# Tuning a nanobody against a PqqD family protein

The target is a PqqD family protein from Sulfolobales: MNFEDVKDKKPKKIGELIDRSEESDNYIVKVAEDKVYELAPIAYYIWAMCDGNRSVDEIVNELSKEANLDISQVRDPVVMVLDELEKASLITF

The starting binder is this nanobody: EVQLLESGGGEVQPGGSLRLSCAASGFTIRFALMSWYRQAPGKQREWVSEIRYDGDADYAESVKGRFTISRDNAKNTLYLQMSSLRAEDTAVYYCAKESPSFTGASRRHWGQGTLVTVKP

Folding the sequences together gives this model.
């Protein structure tokens, strides 16, 4: 997955938050058919931003601002996380 | 500066209702992930509910169907409507703003908490 290929797409999250891990501070998200995933906090935050109305470029810009990091430090990690979320059927483009 | 001020706690009989409020300042609640947590005496703080940017909300299984999270963007305030309260709901309730972190665990800003006591 390349940023240039997806930057204008507006991903939509699939699933529901059902718990927080007591040990790891991770988020427990359930998808249809009882598939359960444990998401690291940054992966969960990106998933939560996928509301079908934000482009990938907008997600990168907002995370850069919220994390106080340069866009060049945020872009590739965001695209990597989005690729993993799509493969797990936690988002759709 | 992010500040969160909870209110609305108190004593209530089993089966009763309370509405908790969390007044937010230093940020716009509409653009944040907002959550409620609770901590009973002698126990670890546990997640209760979260409302997301698009208004979607999720709940811990123990409160699903009894609690409703909501927000009033004009007042910059988060709410937790609690009904059918039980003795096991007795806890200090905390409002939280979730923040992203690329370096590990999530960062949260916490309120000071409001005590809810459900009489046995």
């Amino acid at each position: 997955m390349n940023f240039e290929d997806v930057k204008d797409k507006k991903p939509k999250k699939i699933g529901e938050l059902i718990d927080r891990s007591e040990e790891s501070d991770n988020y427990i998200v359930k998808v249809a058919e009882d598939k359960v995933y444990e998401l690291a906090p940054i992966a969960y935050y990106i998933w939560a931003m996928c509301d079908g109305n934000r482009s990938v470029d907008e997600i990168v810009n907002e995370l850069s601002k919220e994390a106080n990091l340069d866009i060049s430090q945020v872009r590739d990690p965001v695209v990597m996380v989005l690729d993993e979320l799509e493969k797990a059927s936690l988002i759709t483009f | 500066e992010v500040q969160l001020l909870e209110s609305g706690g108190g004593e209530v009989q089993p089966g009763g209702s309370l509405r908790l409020s969390c007044a937010a300042s230093g940020f716009t609640i509409r653009f944040a992930l907002m959550s409620w947590y609770r901590q009973a005496p002698g126990k670890q703080r546990e997640w209760v509910s979260e409302i997301r940017y698009d208004g979607d909300a999720d709940y811990a299984e123990s409160v699903k169907g009894r609690f409703t999270i909501s927000r009033d963007n004009a007042k910059n305030t988060l709410y937790l409507q609690m009904s059918s309260l039980r003795a096991e709901d007795t806890a200090v309730y905390y409002c939280a703003k979730e923040s992203p972190s690329f370096t590990g665990a999530s960062r949260r800003h916490w309120g000071q908490g409001t005590l809810v006591t459900v009489k046995p």

Residues are numbered sequentially along each chain, not by an antibody scheme. The site on the target combines a largely hydrophobic helical surface, including I42, Y44, Y45, A48 and A67, with strands carrying L17, R20 and Y27. Charged target residues such as K13, E16, D25, R54 and E66 lie around it.

All structures and binding changes described here are computational predictions, not experimental observations. Each variant makes one swap in the parent, meaning the best design so far, and is compared with it.

## 1. S101V

What happens when valine replaces the binder's S101, a CDR3 residue that only grazes target I42? The swap is computed to be unfavorable. Valine finds no lasting contact, although binder K64 gains a salt bridge to target E16 elsewhere. The contacts do not explain the loss, but a branched side chain may suit the loop less well than serine.

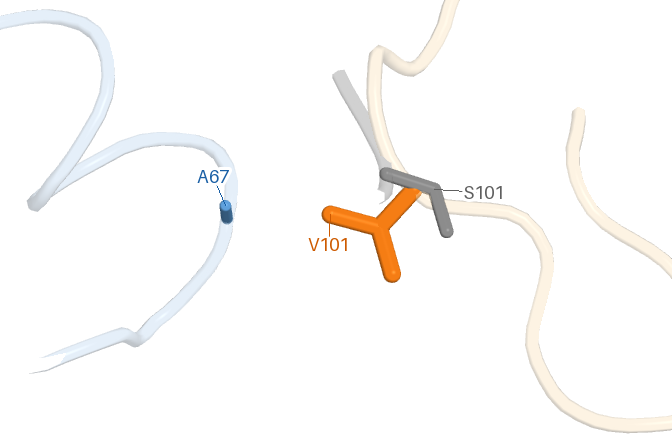
S101V is shown near target A67, with the old side chain gray, the new one orange and target residues blue. Each close-up shows one of several predicted models, with close polar atoms joined by dashes; the text counts only contacts that most of the models share.

## 2. S101Y

How does tyrosine fare in place of the same serine, at the edge of target I42? S101Y is expected to reduce affinity. The ring only brushes target P41 and I42, while binder Y53 loses its packing against target R54 and binder P100 leaves target L63. The added bulk seems to disturb existing contacts for little return.

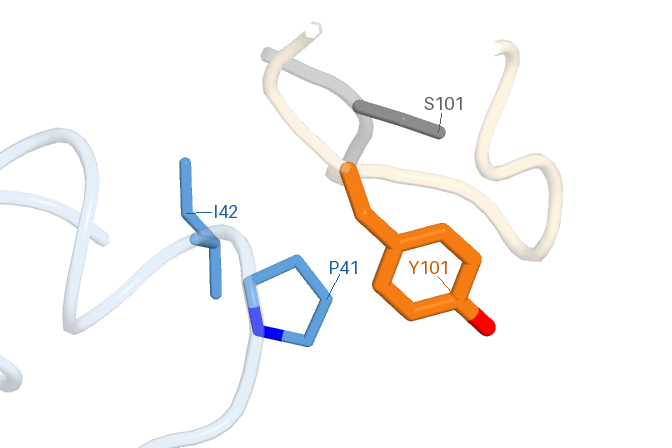
S101Y is shown with target P41 and I42.

## 3. D56Y

Binder D56, in CDR2, forms a salt bridge with target K13. What does a tyrosine do here? It is computed to be strongly unfavorable. The variant has no reliable predicted binding arrangement, so its contacts cannot be described. A likely cause is that a neutral ring cannot replace the charge pairing with the lysine.

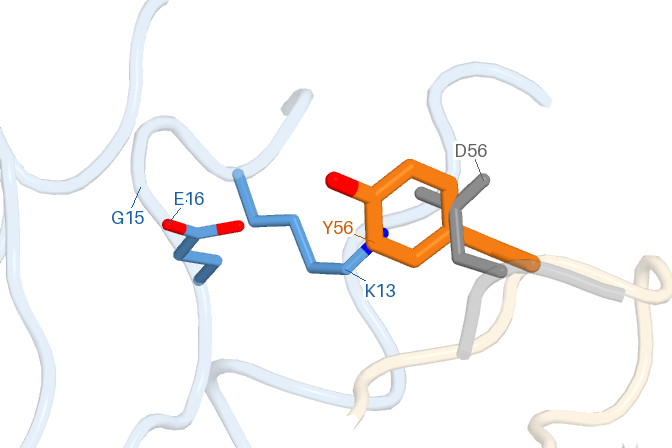
D56Y is shown with target K13, G15 and E16.

## 4. S101F

What if binder S101, with its faint touch on target I42, becomes phenylalanine? Affinity is expected to fall. The ring does rest against target I42, E66 and A67, and binder R107 gains a salt bridge to target D25, but the binder's neighboring F102 loses target I42 and A67. Together with valine and tyrosine, this suggests that larger, more hydrophobic residues at 101 interfere with how the loop sits.

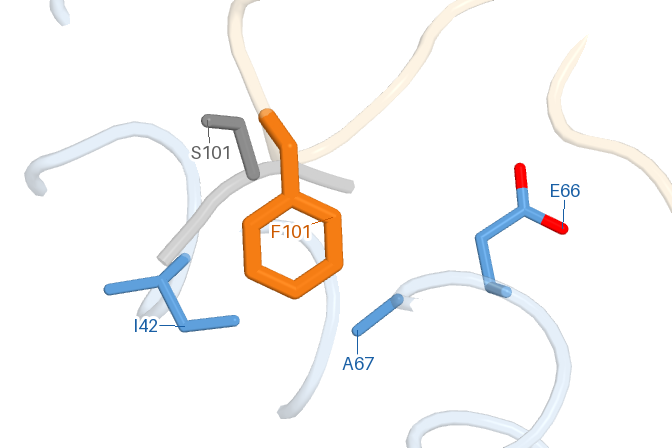
S101F is shown with target I42, E66 and A67.

## 5. L33D

In CDR1, binder L33 lies against target Y44, Y45 and A48. How does aspartate compare? L33D is expected to reduce affinity sharply, and no dependable model of the complex emerges. Pressing a carboxylate against this hydrophobic patch probably strips it of water without offering a compensating charge.

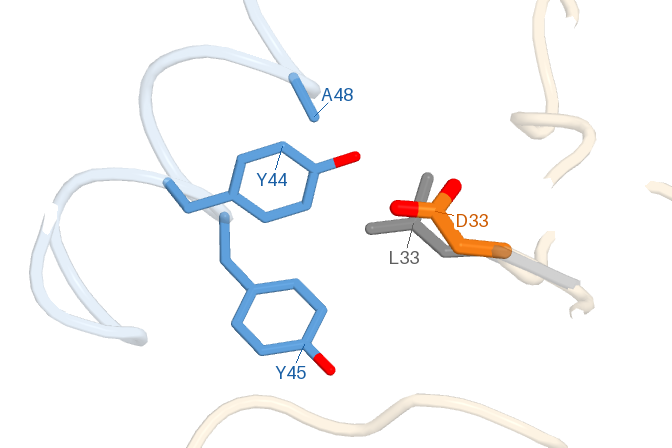
L33D is shown with target Y44, Y45 and A48.

## 6. F102W

Binder F102, in CDR3, nestles among target I42, A67, L69, V74 and P77. What follows from swapping it for tryptophan? The change is computed to be about neutral, so the parent stays. Tryptophan touches the same residues, while binder E98 loses its hydrogen bond to target Y27 and binder P100 leaves target L63. The pocket apparently accepts either aromatic ring without rewarding the larger one.

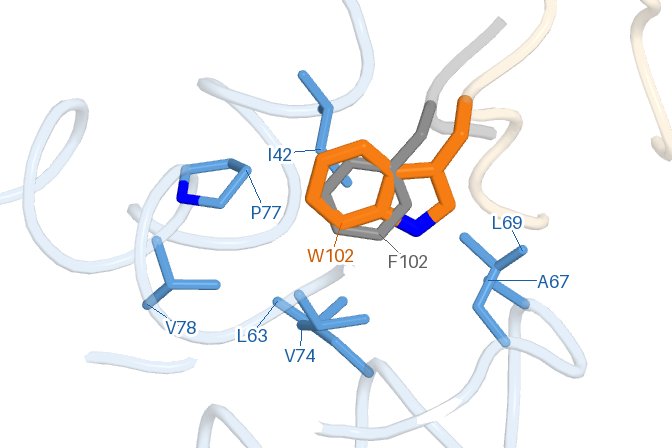
F102W is shown among target residues including I42, A67, L69, V74 and P77.

## 7. R107E

Binder R107, in CDR3, lightly touches target E66 and A67. Does reversing its charge matter? Affinity is expected to stay about the same, and the swap is not kept. Glutamate makes no persistent target contact, which suggests that this side chain is peripheral enough here to carry either charge.

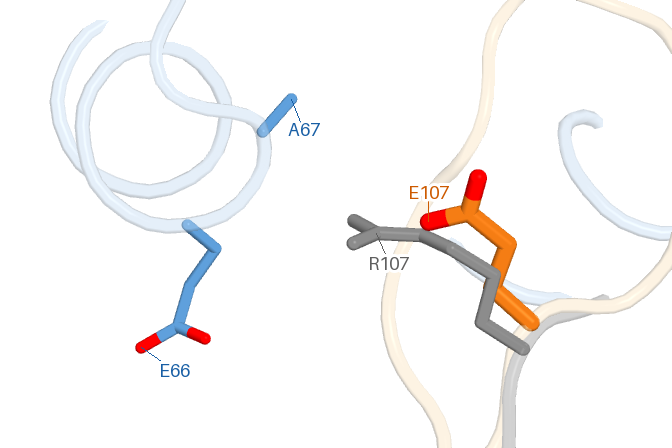
R107E is shown with target E66 and A67.

## 8. S106I

The binder's CDR3 residue S106 hydrogen-bonds to target D25 through both backbone and side chain, and rests on target P41. What does isoleucine bring? S106I is computed to be unfavorable. It packs against target Y27 and P41, but both hydrogen bonds disappear. The extra hydrophobic contact apparently does not pay for putting a bulky nonpolar group in a polar spot.

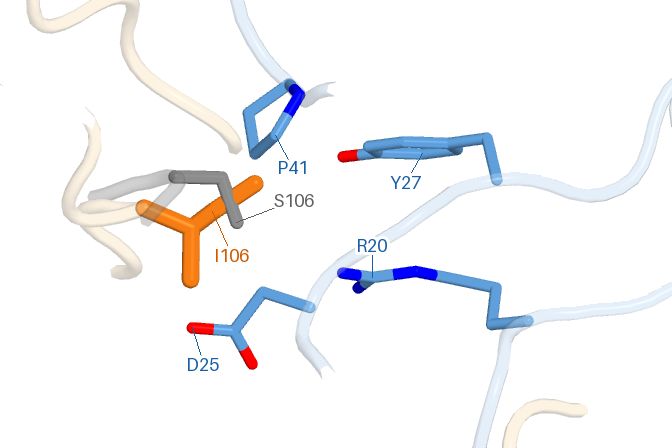
S106I is shown with target R20, D25, Y27 and P41.

## 9. E98K

Binder E98, in CDR3, hydrogen-bonds to target Y27. What is the effect of lysine in its place? A large reduction in affinity is expected, and the binder can no longer be placed with confidence. Lysine cannot accept a hydrogen bond as glutamate does, and its positive charge may be repelled by nearby target R20.

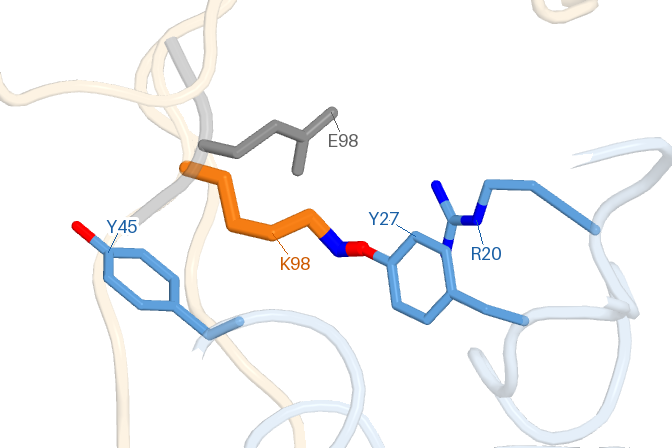
E98K is shown with target R20, Y27 and Y45.

## 10. E98Y

And if that glutamate, the partner of target Y27, becomes tyrosine? E98Y is computed to be highly unfavorable, again without a trustworthy bound structure. Since a neutral residue also fares badly, repulsion cannot be the whole explanation at this position. Glutamate's negative charge, its size or both probably matter.

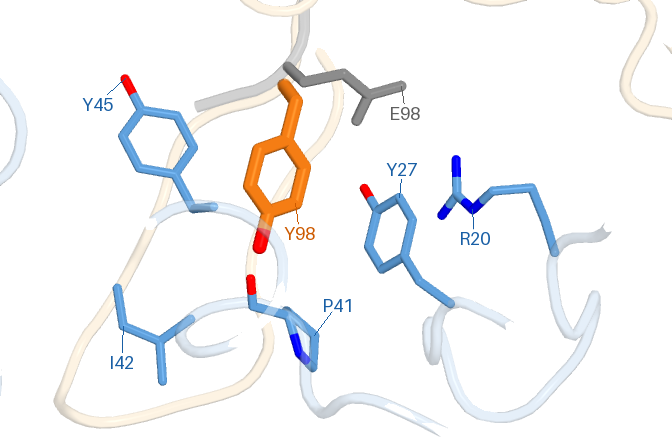
E98Y is shown with target R20, Y27, P41, I42 and Y45.

## 11. Y53D

Binder Y53, in CDR2, hydrogen-bonds to target Y45 and lies against target Y45, A48, M49 and R54. What comes of trading it for aspartate? Y53D is expected to enhance affinity, and this variant becomes the parent. Aspartate gives up the ring's contacts and forms a salt bridge with target R54. That pairing seems to outweigh both the lost packing and the proximity of the target's negative E62.

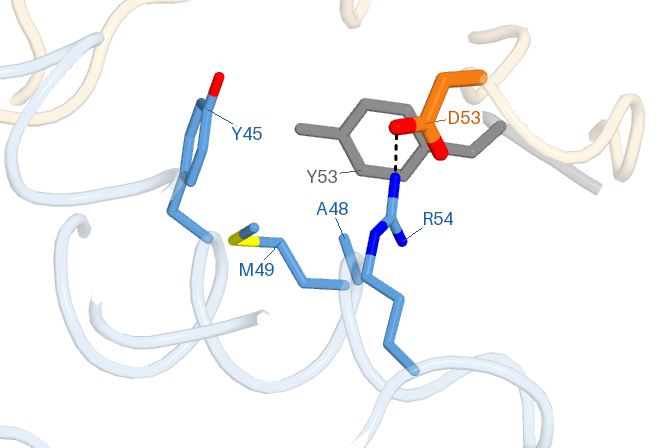
Y53D is shown with target Y45, A48, M49 and R54.

## 12. E50G

Binder E50, in CDR2, sits against target L17 and Y44 and hydrogen-bonds to the latter. How does the new parent respond to glycine here? The swap is computed to be very unfavorable. Glycine holds no stable contact, and a new hydrogen bond from binder R107 to the backbone of target E66 does not compensate. Removing the side chain probably leaves a gap in the interface.

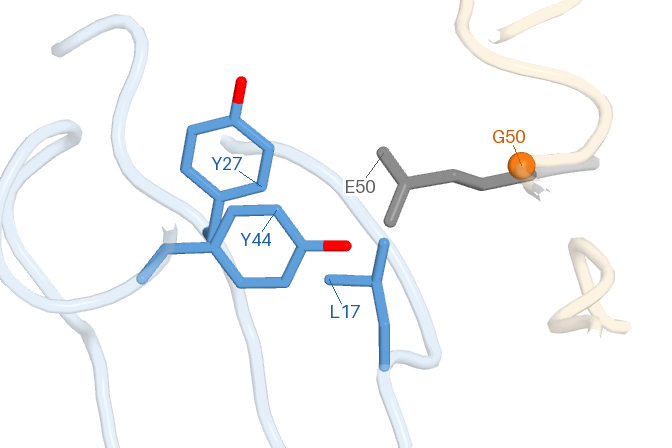
E50G is shown with target L17, Y27 and Y44.

## 13. R52D

The binder's CDR2 residue R52 hydrogen-bonds to target Y44 and touches target A48 and K13, whose positive charge it shares. What does aspartate change? R52D is expected to reduce affinity greatly. It makes a salt bridge with target K13 but loses the Y44 and A48 contacts. Arginine's reach may be worth more than another acid in a loop already rich in them.

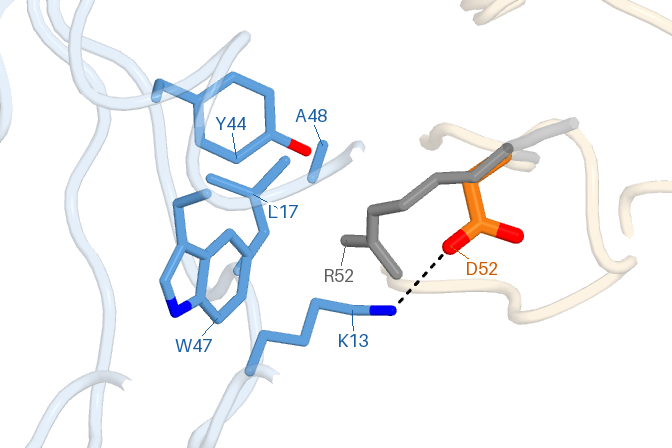
R52D is shown with target K13, L17, Y44, W47 and A48.

## 14. D58S

Binder D58, in CDR2, touches target L17 and the similarly charged E16, and hydrogen-bonds to the L17 backbone. How does serine do? D58S is computed to be favorable and joins Y53D in the parent. Serine keeps both the hydrogen bond and the packing with target L17. Relief of repulsion from target E16 is the likely benefit, even though binder R52 slips off target K13 and binder E98 loses its bond to target Y27.

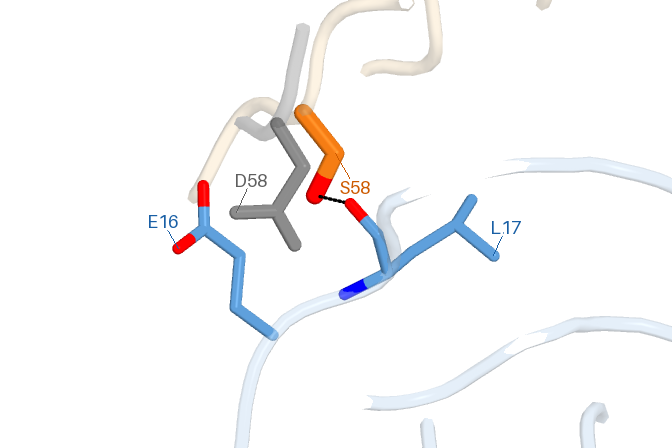
D58S is shown with target E16 and L17.

## 15. E50S

What does serine do at binder E50, which packs against target L17 and hydrogen-bonds to target Y44? Affinity is expected to drop steeply. Serine scarcely reaches either residue, and the hydrogen bonds from binder R52 to target Y44 and from binder S58 to target L17 also vanish. As with glycine, the replacement seems too short to support this part of the interface.

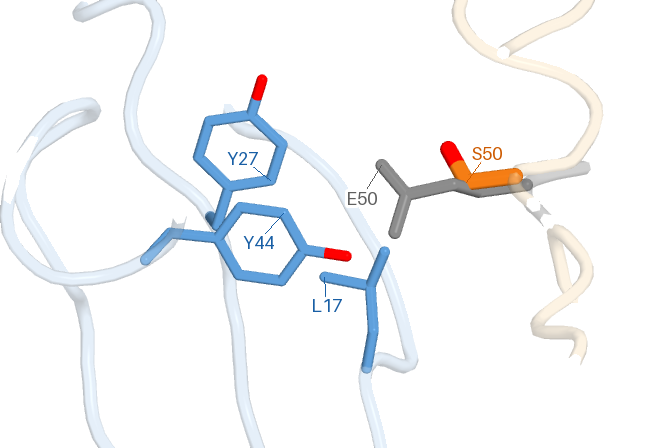
E50S is shown with target L17, Y27 and Y44.

## 16. D56I

Binder D56 still pairs with target K13 in this parent. What if it becomes isoleucine? D56I is computed to be strongly unfavorable. Isoleucine has no consistent partner on the target, and binder S58 loses its hydrogen bond to target L17, though binder R52 again touches target K13. With tyrosine faring badly too, the salt bridge looks like the important feature.

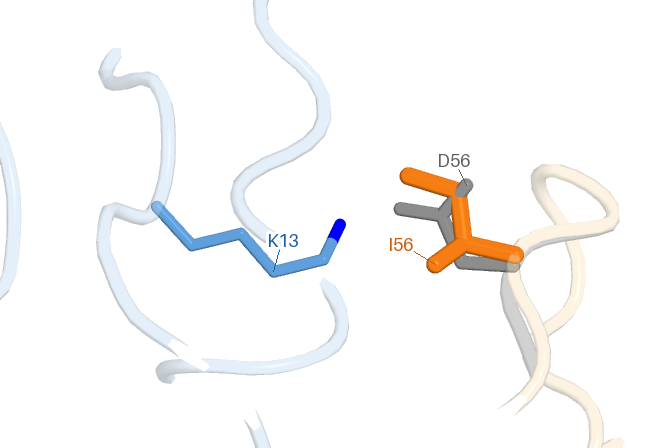
D56I is shown with target K13.

## 17. P100R

In CDR3, binder P100 fits against target Y45, L63, E66 and A67. What results from an arginine here? The swap is expected to reduce affinity substantially. Arginine packs against target Y45 and M49 and forms a salt bridge with target E66, but approaches the target's positive R54. Meanwhile binder K97 loses its own bridge to E66, and binder S106 loses contacts with target D25 and P41. The variant probably just exchanges one charge pair for another while sacrificing proline's compact fit and rigidity.

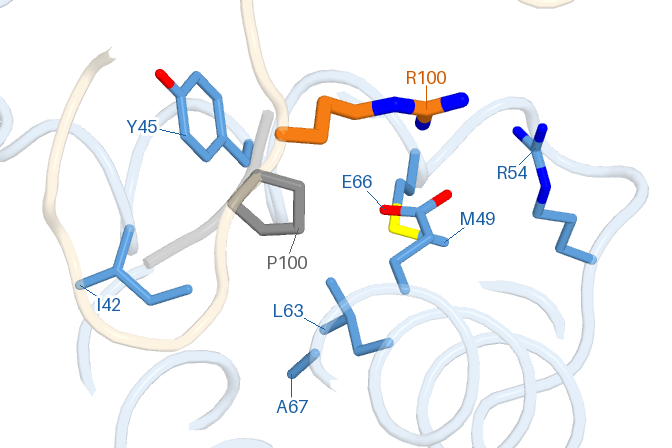
P100R is shown among target residues including Y45, M49, R54, L63 and E66.

## 18. S106D

Binder S106 now makes a backbone hydrogen bond to target D25 and leans on target P41. How does aspartate fare there? S106D is computed to be favorable and is carried forward. The local contacts do not explain this, since aspartate loses both interactions and sits near the negative D25. Elsewhere, the binder's framework gains packing, with Y37 against target R20, and Q44 and E46 against target E22. Aspartate may allow a shift in seating that isoleucine does not.

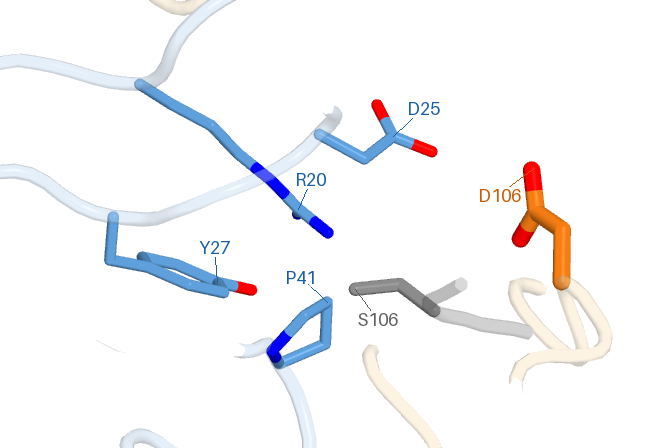
S106D is shown with target R20, D25, Y27 and P41.

## 19. Y59F

Binder Y59, in CDR2, only skims target L17 and I18. What does removing its hydroxyl do? Y59F is expected to leave affinity essentially unchanged, so the parent stands. Phenylalanine just brushes target I18, and binder Q44 loses its contact with target E22. The hydroxyl appears to contribute little.

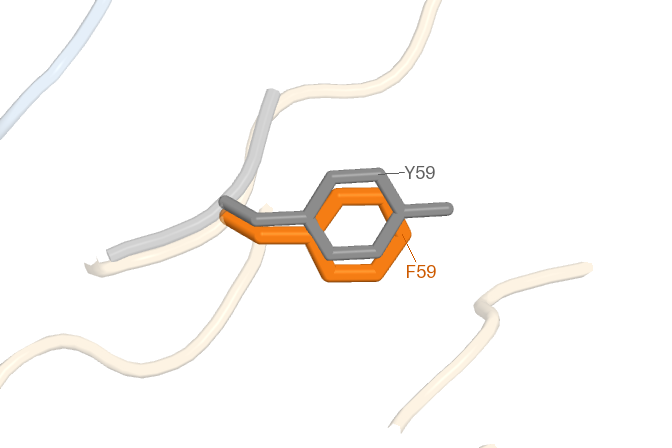
Y59F is shown with no target residue close enough to be drawn.

## The resulting design and what the target prefers

The best design carries Y53D/D58S/S106D. It is computed to be far more favorable than the starting nanobody, and its interface is predicted with confidence.

Its sequence is: EVQLLESGGGEVQPGGSLRLSCAASGFTIRFALMSWYRQAPGKQREWVSEIRDDGDASYAESVKGRFTISRDNAKNTLYLQMSSLRAEDTAVYYCAKESPSFTGADRRHWGQGTLVTVKP

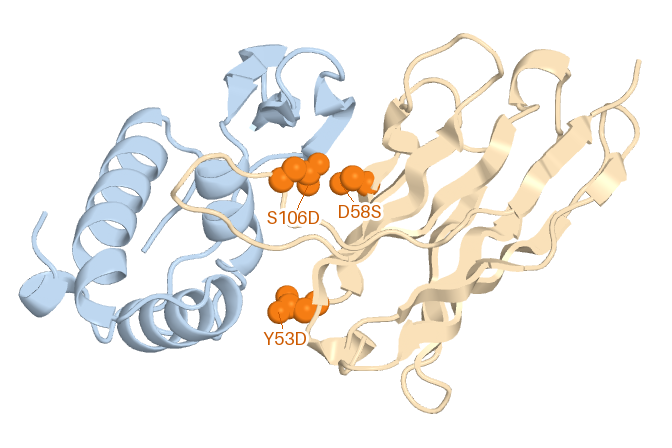
The final complex is shown with the target pale blue, the binder pale orange and the side chains changed from the start as orange spheres.

The predictions favor a binder that meets the target's helices with hydrophobic side chains: leucine at 33 against target Y45, proline at 100 against target Y45 and L63, and phenylalanine or tryptophan at 102 in the pocket around target I42 and V74. The binder's W47 covers target L17 through R20, although no variant tests it.

Around this core, they favor polar side chains with suitable reach and charge. Binder E50 and R52 both hydrogen-bond to target Y44, and the shorter replacements tried are predicted to be very costly. Acids at binder positions 53, 56 and 98 pair with target R54, K13 and R20, respectively, in the final model. Beside target E16, a small neutral serine is preferred at binder position 58. Aspartate is favored at 106 despite nearby target D25, so charge matching alone is an incomplete guide.

The predictions argue against putting an acid at binder position 33 or arginine at 100, removing the acids at 50, 56 or 98, and adding hydrophobic bulk at 101 or 106. They also caution against gaining a salt bridge at the expense of a well-fitted residue such as binder R52 or P100.